# A nanobody against a helical face of dihydroneopterin aldolase

The surface we will be looking at is formed mainly by two helices and the loop that joins them. It belongs to 7,8-dihydroneopterin aldolase from Lactobacillales, an enzyme of folate biosynthesis, and the binder modelled against it was a nanobody. Every structure and effect that follows was predicted, and none rests on a binding measurement.

Here is the target: MGKIKLNNMQFHTYNGVLVEEKKIGQRIQIDVEIQYPIETQVHDDDLTTTISYADVYDDVANFVNEFNFNLIESVANGLLQLLLAKYPMAEAMTVRIRKVGVPIAGIFDNMEIEVSGVNQHDTK

And here is the starting nanobody: QVQLQESGGGLVQPGGSLRLSCAASGTSGNINVAGWYRQAPGKERELVASILGEDLIMYAESVEGRFTISRDNVKNTLYLQMNSLKPEDTAMYYCRDFLEDSWGQGTQVTVSS

Here is the predicted structure of the unmutated complex.
């Protein structure tokens, strides 16, 4: 079982519950991990036997640009459900989203939300 | 592969209400990440309301408090209840299934004084 990882994709978004987050926006960082049986499915040096990370990146970018949820948990859940549905050949996915520069009193590098899901092979 | 059919558009006076429906059919049939877009003449198509997963709902700021998106999973139908309509809401309204990137043909909404 292999993994395809898109690490630290960065976007400027206008999500959040605070008025300042919605007006000024904020930078988020997104990881996507895809469990895919690379060892057994990828053959003949053929792109059609793998999952295109370029296509996955485009899906993530489009999702983030189209939707302004109040909560990054909602961004993570929505993105996970989108990707699981679009890539049924993937066995599982993990989405991590980090807020950088959180307007909370405290000392830390960032906050991170992680969600994971599996594909059922008969999802229609 | 999913096919979308919008209905419920029409001519209405300012302050009036309309309810749009988007019936989904096809081999996949299941609306899970979907939304309503609109396009006024000479303008870009814009997202009006979306429903993602079970209960993640968003609205454009211009319609928040006036429009309500909902989904009936038994009928596989997406709805947009539009209240307190304004002339600025005049547009062709489209249903989109974001997962398969499928669009309906649209239904015209005209709000005229």
């Amino acid at each position: 079982m292999g993994k395809i990882k898109l690490n630290n994709m960065q976007f400027h978004t206008y999500n959040g519950v605070l008025v300042e987050e919605k007006k000024i926006g904020q930078r988020i960082q997104i990881d996507v991990e895809i469990q895919y049986p690379i060892e057994t499915q990828v053959h003949d040096d053929d792109l059609t036997t793998t999952i295109s990370y370029a296509d996955v990146y485009d899906d993530v970018a489009n999702f983030v640009n189209e939707f302004n949820f109040n909560l990054i948990e909602s961004v993570a859940n929505g993105l996970l459900q989108l990707l699981l549905a679009k890539y049924p050949m993937a066995e599982a996915m993990t989405v991590r989203i980090r807020k950088v520069g959180v307007p909370i009193a405290g000392i830390f590098d960032n906050m991170e939300i992680e969600v994971s899901g599996v594909n059922q092979h008969d999802t229609k | 592969q999913v096919q979308l059919q919008e209905s419920g558009g029409g001519l209405v006076q300012p302050g009036g209400s309309l309810r749009l429906s988007c019936a989904a059919s096809g081999t996949s049939g299941n609306i899970n990440v979907a939304g309503w877009y609109r396009q006024a003449p000479g303008k870009e198509r814009e997202l009006v309301a979306s429903i993602l997963g079970e209960d993640l709902i968003m609205y454009a700021e211009s319609v928040e408090g006036r429009f309500t998106i909902s989904r009936d999973n038994v009928k596989n139908t997406l709805y947009l209840q539009m209240n307190s309509l304004k002339p600025e809401d005049t547009a062709m309204y489209y249903c989109r299934d974001f997962l398969e990137d499928s669009w309906g043909q649209g239904t015209q909404v005209t709000v005229s004084s």

Residues are numbered sequentially along each chain, without an antibody numbering scheme. All replacements were in the nanobody, and each mutant was compared with the parent, meaning the best design up to that point.

## The binding loops and the target's helices

We begin in CDR2 with p.Ser50Gly, which left computed binding about where it was. The starting nanobody could not be placed reliably on the target, and the glycine, which removed a small hydroxyl side chain, formed no lasting contact. The starting sequence remained the parent.

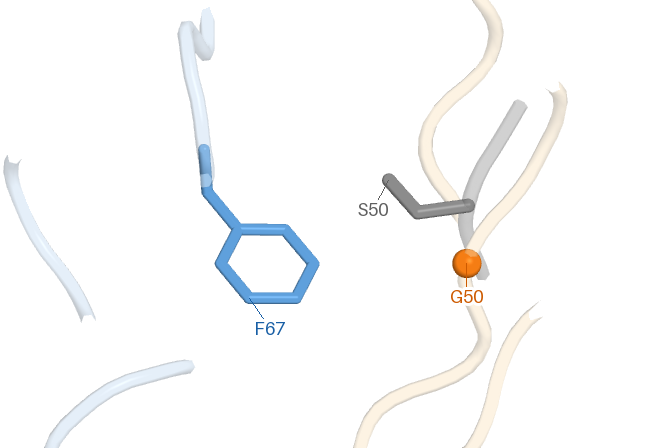
The p.Ser50Gly replacement is shown near target Phe67, with the old side chain in gray, the new residue in orange and the target in blue. Only one of the repeated predictions is pictured each time, with dashes for its possible hydrogen bonds; a bond that most other predictions lack is treated as absent in the text.

In CDR3, p.Leu99Val was predicted to improve binding. Where the parent had no dependable placement, the new valine rested against target Ala85 and Lys86. Its short, branched side chain may have suited the alanine methyl group and the hydrocarbon stem of the lysine, although there were no reliable leucine contacts to compare. This mutant became the parent.

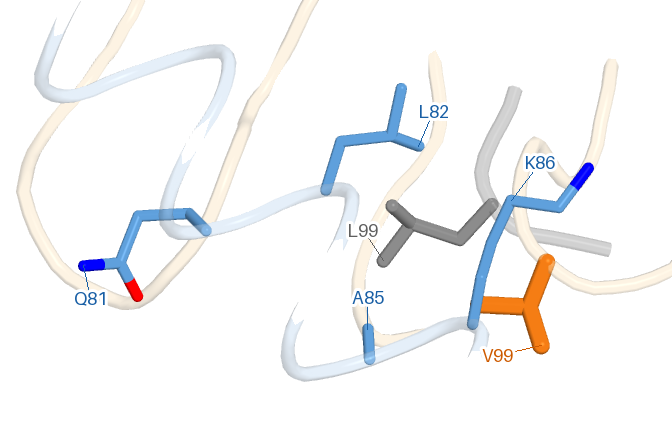
Here p.Leu99Val appears with target Gln81, Leu82, Ala85 and Lys86.

With p.Val33Phe, in CDR1, the modelled interaction got much stronger. Valine had touched only target Leu82, whereas the phenylalanine ring lay along the helix across Gln81, Leu82 and Ala85. The backbone of binder Val99 also gained a hydrogen bond to target Lys86, while binder Leu52 and Leu56 lost contact with target Gly78 and Asn77, respectively. Broader coverage of the helix may have helped, as may a small shift in how the nanobody sat. The replacement was carried forward.

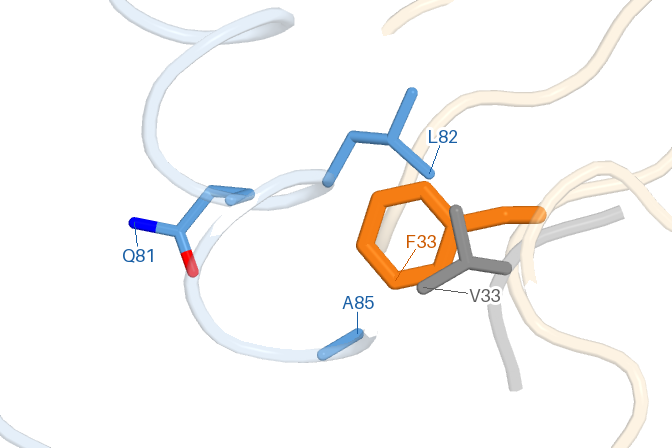
Target Gln81, Leu82 and Ala85 are drawn around p.Val33Phe.

Also in CDR1, p.Gly29Asn made no appreciable difference to predicted binding. Neither glycine nor asparagine kept up any contact with the target, so the added amide apparently had no partner. The parent kept its glycine.

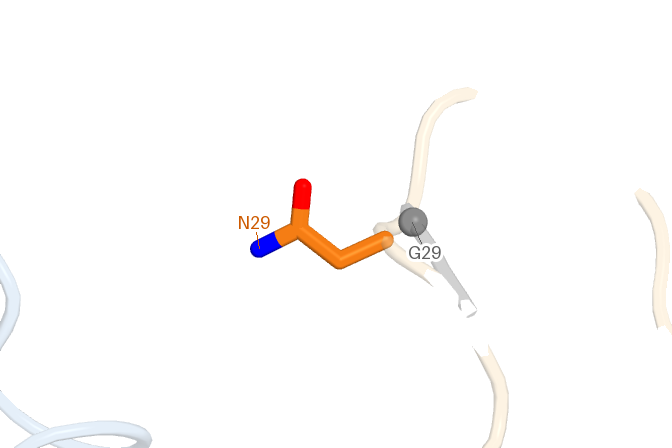
This view shows p.Gly29Asn, with no target residue close enough to draw.

## Around the target's phenylalanines

Computed binding went down sharply with p.Leu52Ala in CDR2. The leucine had nestled against target Phe63, Phe67 and Phe69, an aromatic cluster where a helix runs into the loop. Alanine only grazed target Phe63, Phe69 and Gln81. Binder Ser50 settled against target Phe67, but the binder's framework Tyr37 lost its packing against target Glu66. A methyl group was probably too small to cover this hydrophobic patch, and the leucine stayed.

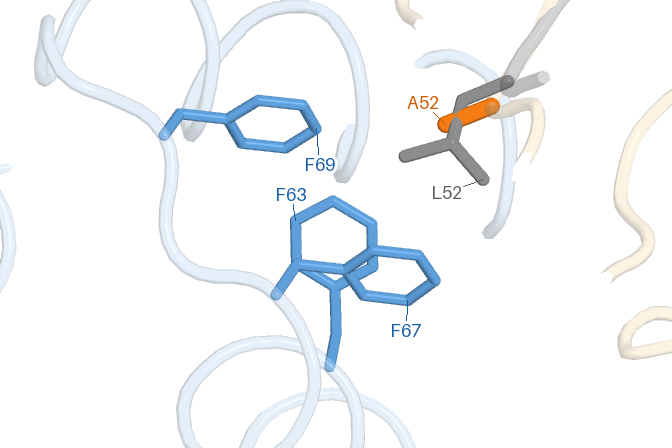
The p.Leu52Ala site is seen with target Phe63, Phe67 and Phe69.

Nearby, p.Ser50Asp was predicted to impair binding. Serine had only brushed target Phe67, while aspartate pressed against it, and binder Arg96 gained a salt bridge to target Glu66. Notice that contacts were added and the mutant was still set aside. A likely reason is that a carboxylate pays to shed its water, and an aromatic ring offers little in return.

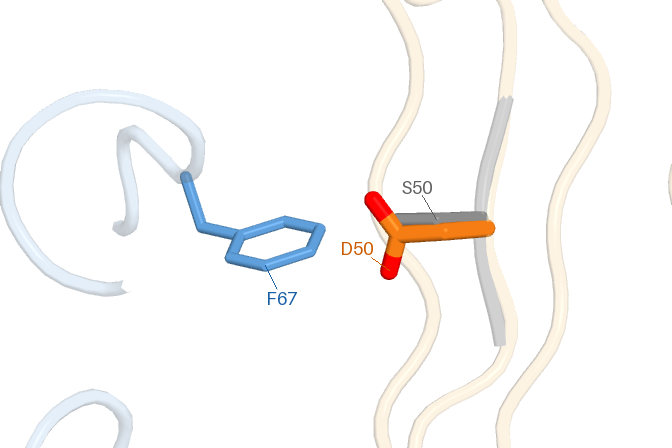
Target Phe67 is drawn beside p.Ser50Asp.

Back in CDR1, p.Phe33Asn left the modelled interaction about as strong as before. Asparagine kept the contact with target Leu82 but gave up Gln81 and Ala85, and binder Leu52 regained target Gly78. These contacts resembled those of the original valine, which had fared far worse, so they do not explain the result. Evidently the calculation did not require a ring here, though phenylalanine remained in the parent.

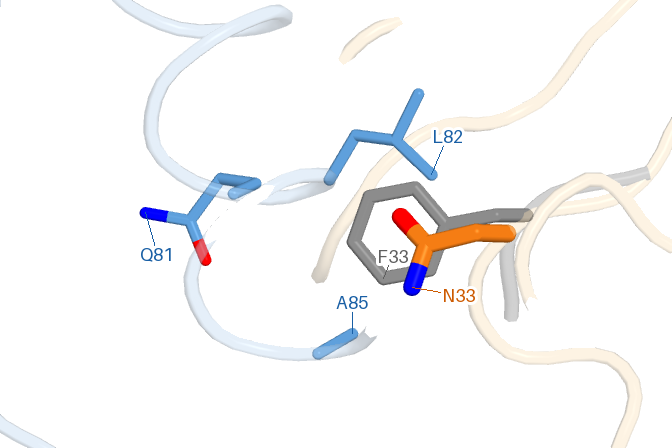
Here p.Phe33Asn is shown with target Gln81, Leu82 and Ala85.

The next mutant combined p.Phe33Leu in CDR1 with p.Phe98Ser and p.Asp101Glu in CDR3, and it was strongly disfavored by the calculation. Binder Leu33 retained only target Gln81. Binder Phe98 had leaned on target Phe67, whereas serine merely skimmed target Leu82 and Lys86. Unlike the unengaged aspartate, binder Glu101 formed a salt bridge with target Lys86, but it also approached the like charge of target Asp59.

Elsewhere, binder Val99 lost its backbone hydrogen bond, while binder Leu56 reached target Asn77 and binder Arg96 paired with target Glu66. Lost hydrophobic contact and charge repulsion may have outweighed these gains, but no single replacement could be blamed. None was kept.

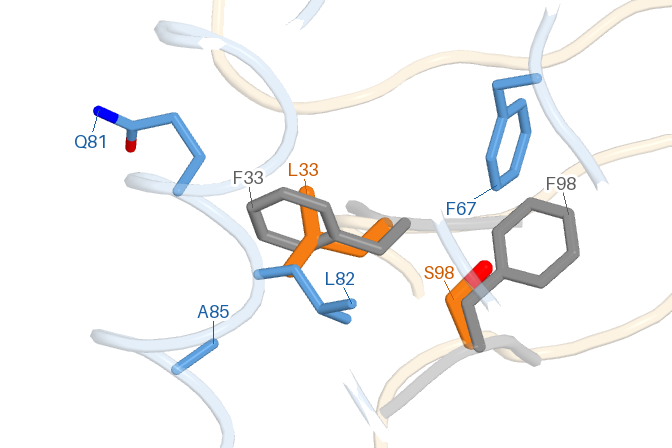
The p.Phe33Leu and p.Phe98Ser replacements appear with target Phe67, Gln81, Leu82 and Ala85.

Together, p.Leu52Asp and p.Leu56Phe in CDR2 and p.Asp101Glu in CDR3 were predicted to diminish binding greatly. Binder Asp52 left the aromatic cluster for target Gln81. Binder Leu56 had touched target Phe69 and Ser74, and its replacement kept only Phe69. Binder Glu101 again paired with target Lys86 while lying close to target Asp59.

The rest of the interface shifted too. Binder Phe33 traded target Ala85 for Phe67, binder Glu54 met target Gln81, and the binder's Arg96 salt bridge appeared, while binder Tyr37 and Met58 lost their packing against target Glu66 and Asn68. Putting a charge at the hydrophobic patch was a plausible cause, though it was not tested alone. The parent stood.

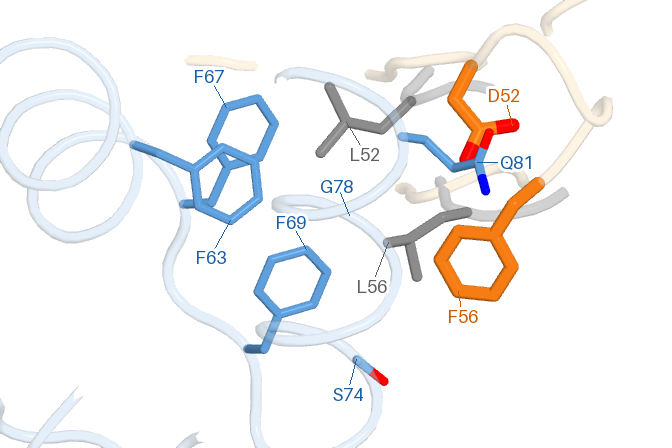
Target Phe63, Phe67, Phe69, Ser74, Gly78 and Gln81 accompany p.Leu52Asp and p.Leu56Phe.

## The CDR3 and CDR2 sides of the interface

The modelled interaction got far weaker with p.Val99Trp in CDR3. Valine had sat against target Ala85 and Lys86, with a backbone hydrogen bond to the lysine. With tryptophan, the nanobody no longer had a trustworthy position on the target. Since the same had been true with leucine, this site seemed to suit a compact side chain, and valine was retained.

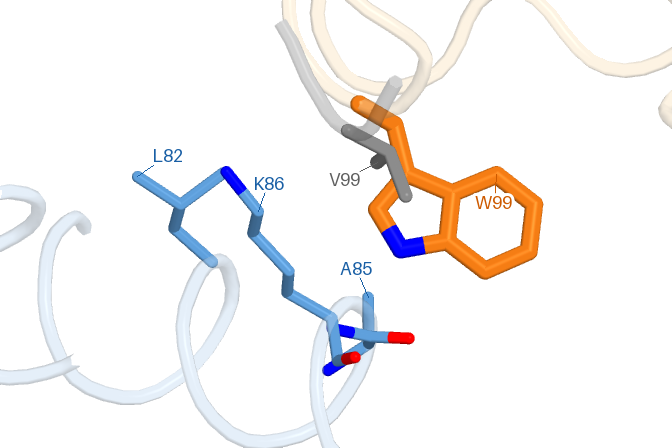
This view shows p.Val99Trp with target Leu82, Ala85 and Lys86.

Within CDR2, p.Leu52Thr, p.Leu56Phe and p.Met58Ala came together, and computed binding went down steeply. Binder Thr52 lost the aromatic cluster and only grazed target Gly78, while binder Phe56 lay against target Asn77 in place of Phe69 and Ser74. Binder Met58 had stretched along target Phe67, Asn68 and Phe69, but alanine reached only Phe69. Binder Ser50 and Arg96 gained contacts with target Phe67 and Glu66, respectively. Taken as a set, the replacements probably left too much aromatic surface uncovered, and they were dropped.

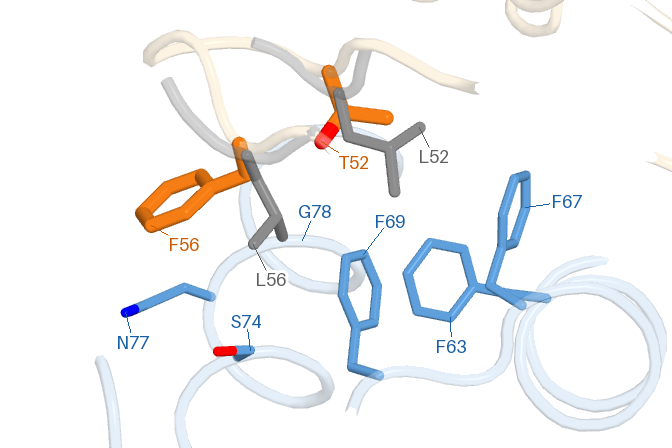
The p.Leu52Thr and p.Leu56Phe sites are drawn with target Phe63, Phe67, Phe69, Ser74, Asn77 and Gly78.

A mutant spanning all three binding loops, with p.Phe33Leu, p.Leu52Asn and p.Phe98Leu, was predicted to impair binding severely. In the parent, these positions had covered the target helix around Leu82 and the phenylalanine cluster. The mutant could not be positioned with confidence, so there were no new contacts to interpret. The result fitted a need for leucine at binder position 52 without isolating it, and the parent was unchanged.

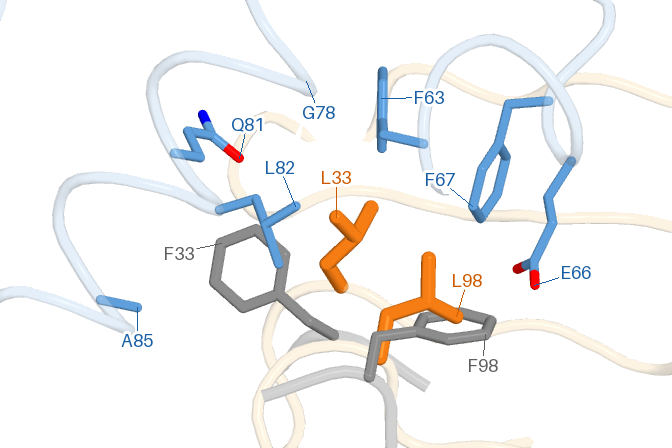
Here p.Phe33Leu and p.Phe98Leu appear among target residues including Phe63, Phe67, Gln81, Leu82 and Ala85.

The combination of p.Ser50Leu in CDR2 with p.Arg96His and p.Phe98Trp in CDR3 was heavily disfavored by the calculation. Binder Leu50 made fuller contact with target Phe67 than serine had, while binder His96 lost the arginine's light touch on target Glu66. Binder Trp98 spread beyond target Phe67 to Asn62, Phe63, Glu66 and Leu82, and its backbone hydrogen-bonded to target Lys86. Binder Leu52, however, lost target Phe67. The bulkier residues may have crowded that leucine aside, though their effects could not be separated. This mutant was not retained.

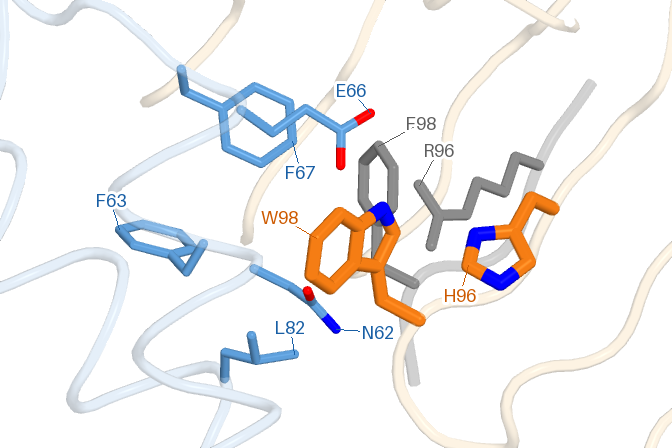
Target Asn62, Phe63, Glu66, Phe67 and Leu82 are shown with p.Phe98Trp and p.Arg96His.

On its own, p.Phe98Val in CDR3 was predicted to diminish binding. The ring's packing against target Phe67 gave way to glancing contacts with Phe67, Leu82 and Lys86, suggesting that valine was too short. Binder Ser50 closed on target Phe67 and binder Arg96 paired with target Glu66, without making up the difference. The parent kept phenylalanine.

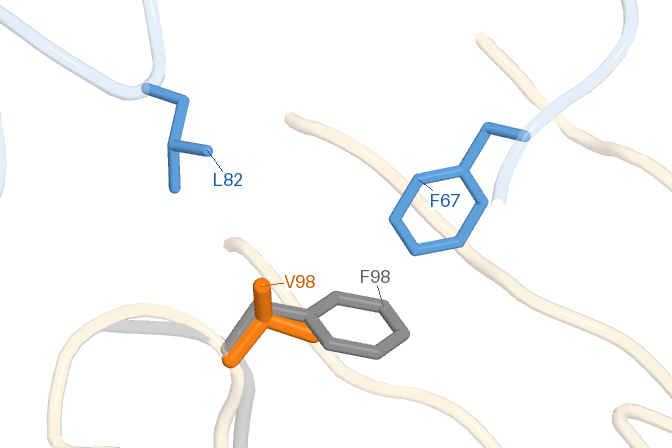
The p.Phe98Val site is seen with target Phe67 and Leu82.

## The target's loop and the edges of the interface

For p.Met58Glu in CDR2, computed binding was essentially unchanged. Methionine had lain along target Phe67, Asn68 and Phe69, whereas glutamate touched only Asn68 and hydrogen-bonded to its backbone. The polar interaction may have offset the lost hydrophobic packing. The replacement was not carried forward.

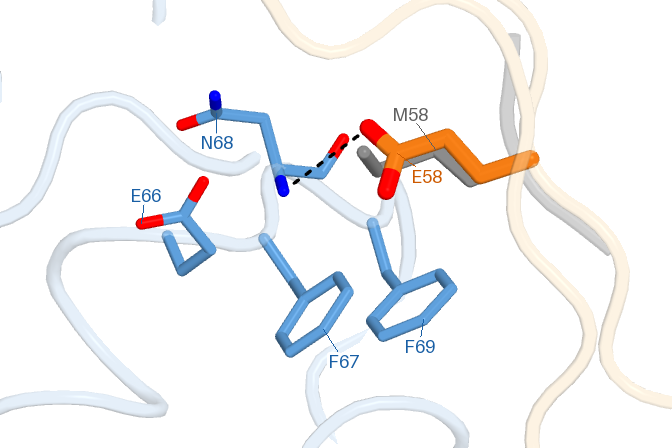
This view shows p.Met58Glu with target Glu66, Phe67, Asn68 and Phe69.

A mutant spanning all three binding loops, with p.Ala34Met, p.Met58Tyr and p.Phe98Leu, was predicted to boost binding. Binder position 34 had no persistent target contact before or after. Binder Tyr58 kept methionine's packing along target Phe67, Asn68 and Phe69 and added a hydrogen bond to the Asn68 backbone. Binder Leu98 gave up target Phe67 but made a backbone hydrogen bond to target Lys86, as binder Val99 lost its own.

Binder Leu47 and Ser50 also settled against target Glu66 and Phe67, respectively, and the binder's Arg96 salt bridge formed. Tyrosine's ability to pack and hydrogen-bond at once may have suited the loop, but the credit belonged to the whole set. This mutant became the parent.

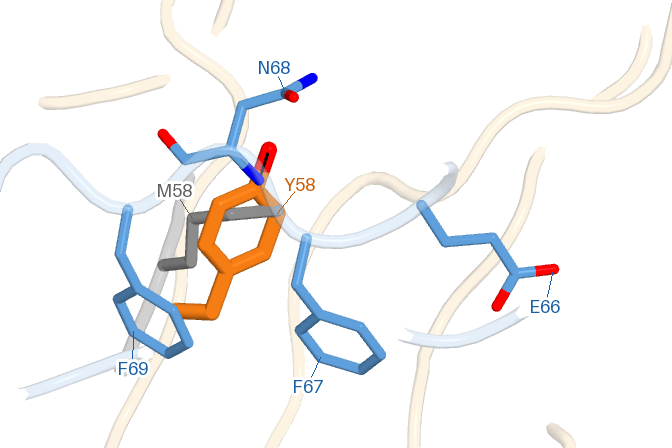
Target Glu66, Phe67, Asn68 and Phe69 are drawn around p.Met58Tyr.

On this parent, p.Gly29Asn in CDR1 was tried again, and predicted binding stayed about level. Neither residue engaged the target. Binder Val99 recovered its backbone hydrogen bond to target Lys86 with no evident benefit, and glycine was kept.

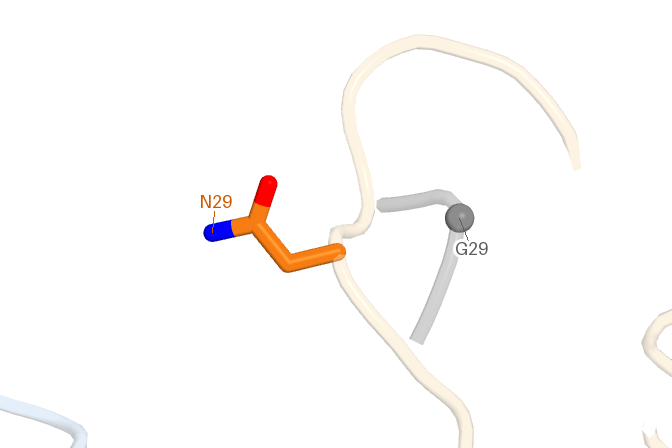
The p.Gly29Asn site appears without target residues, none being near enough to draw.

## The whole interface

The best design overall carried p.Val33Phe, p.Ala34Met, p.Met58Tyr, p.Phe98Leu and p.Leu99Val. Its predicted binding was far stronger than that of the starting nanobody, and its interface was modelled with confidence.

Here is its sequence: QVQLQESGGGLVQPGGSLRLSCAASGTSGNINFMGWYRQAPGKERELVASILGEDLIYYAESVEGRFTISRDNVKNTLYLQMNSLKPEDTAMYYCRDLVEDSWGQGTQVTVSS

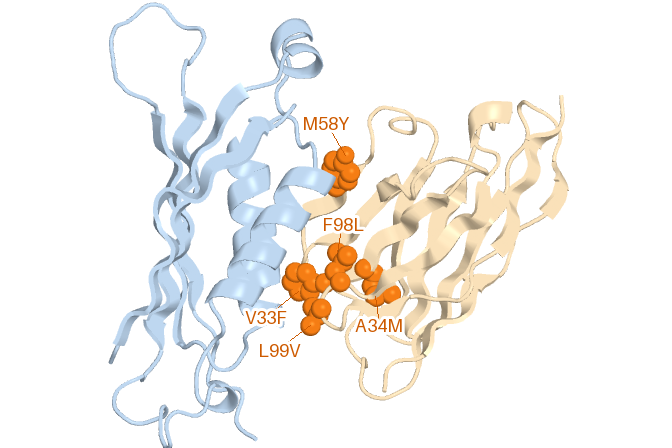
The whole final complex is shown with the target in pale blue, the binder in pale orange and the side chains that differ from the start as orange spheres.

So what did this target want from a binder? The predictions favored hydrophobic cover for target Phe63, Phe67 and Phe69, centered on a leucine at binder position 52 and flanked by binder Ser50, Leu56 and Tyr58. Binder position 58 accepted either hydrophobic packing or a hydrogen bond to the target loop, and tyrosine supplied both.

Along the target helix from Gln81 to Lys86, the calculation favored a compact valine at binder position 99 and phenylalanine over valine at 33, where asparagine did about as well as the ring. At binder position 98 it preferred phenylalanine to valine, and leucine served within the favored combination. Polar contacts completed the model, with binder Tyr37 and Arg96 engaging target Glu66 and binder Glu61 pairing with target Lys22, though none of these positions was tested alone.

The predictions argued against shrinking binder Leu52, placing aspartate at binder position 50 or adding bulk at 99, and every combination with a polar residue at 52 fared badly. Extra contacts and salt bridges often turned up in disfavored mutants, and they never made up for loosening the leucine's hold on the target's aromatic patch.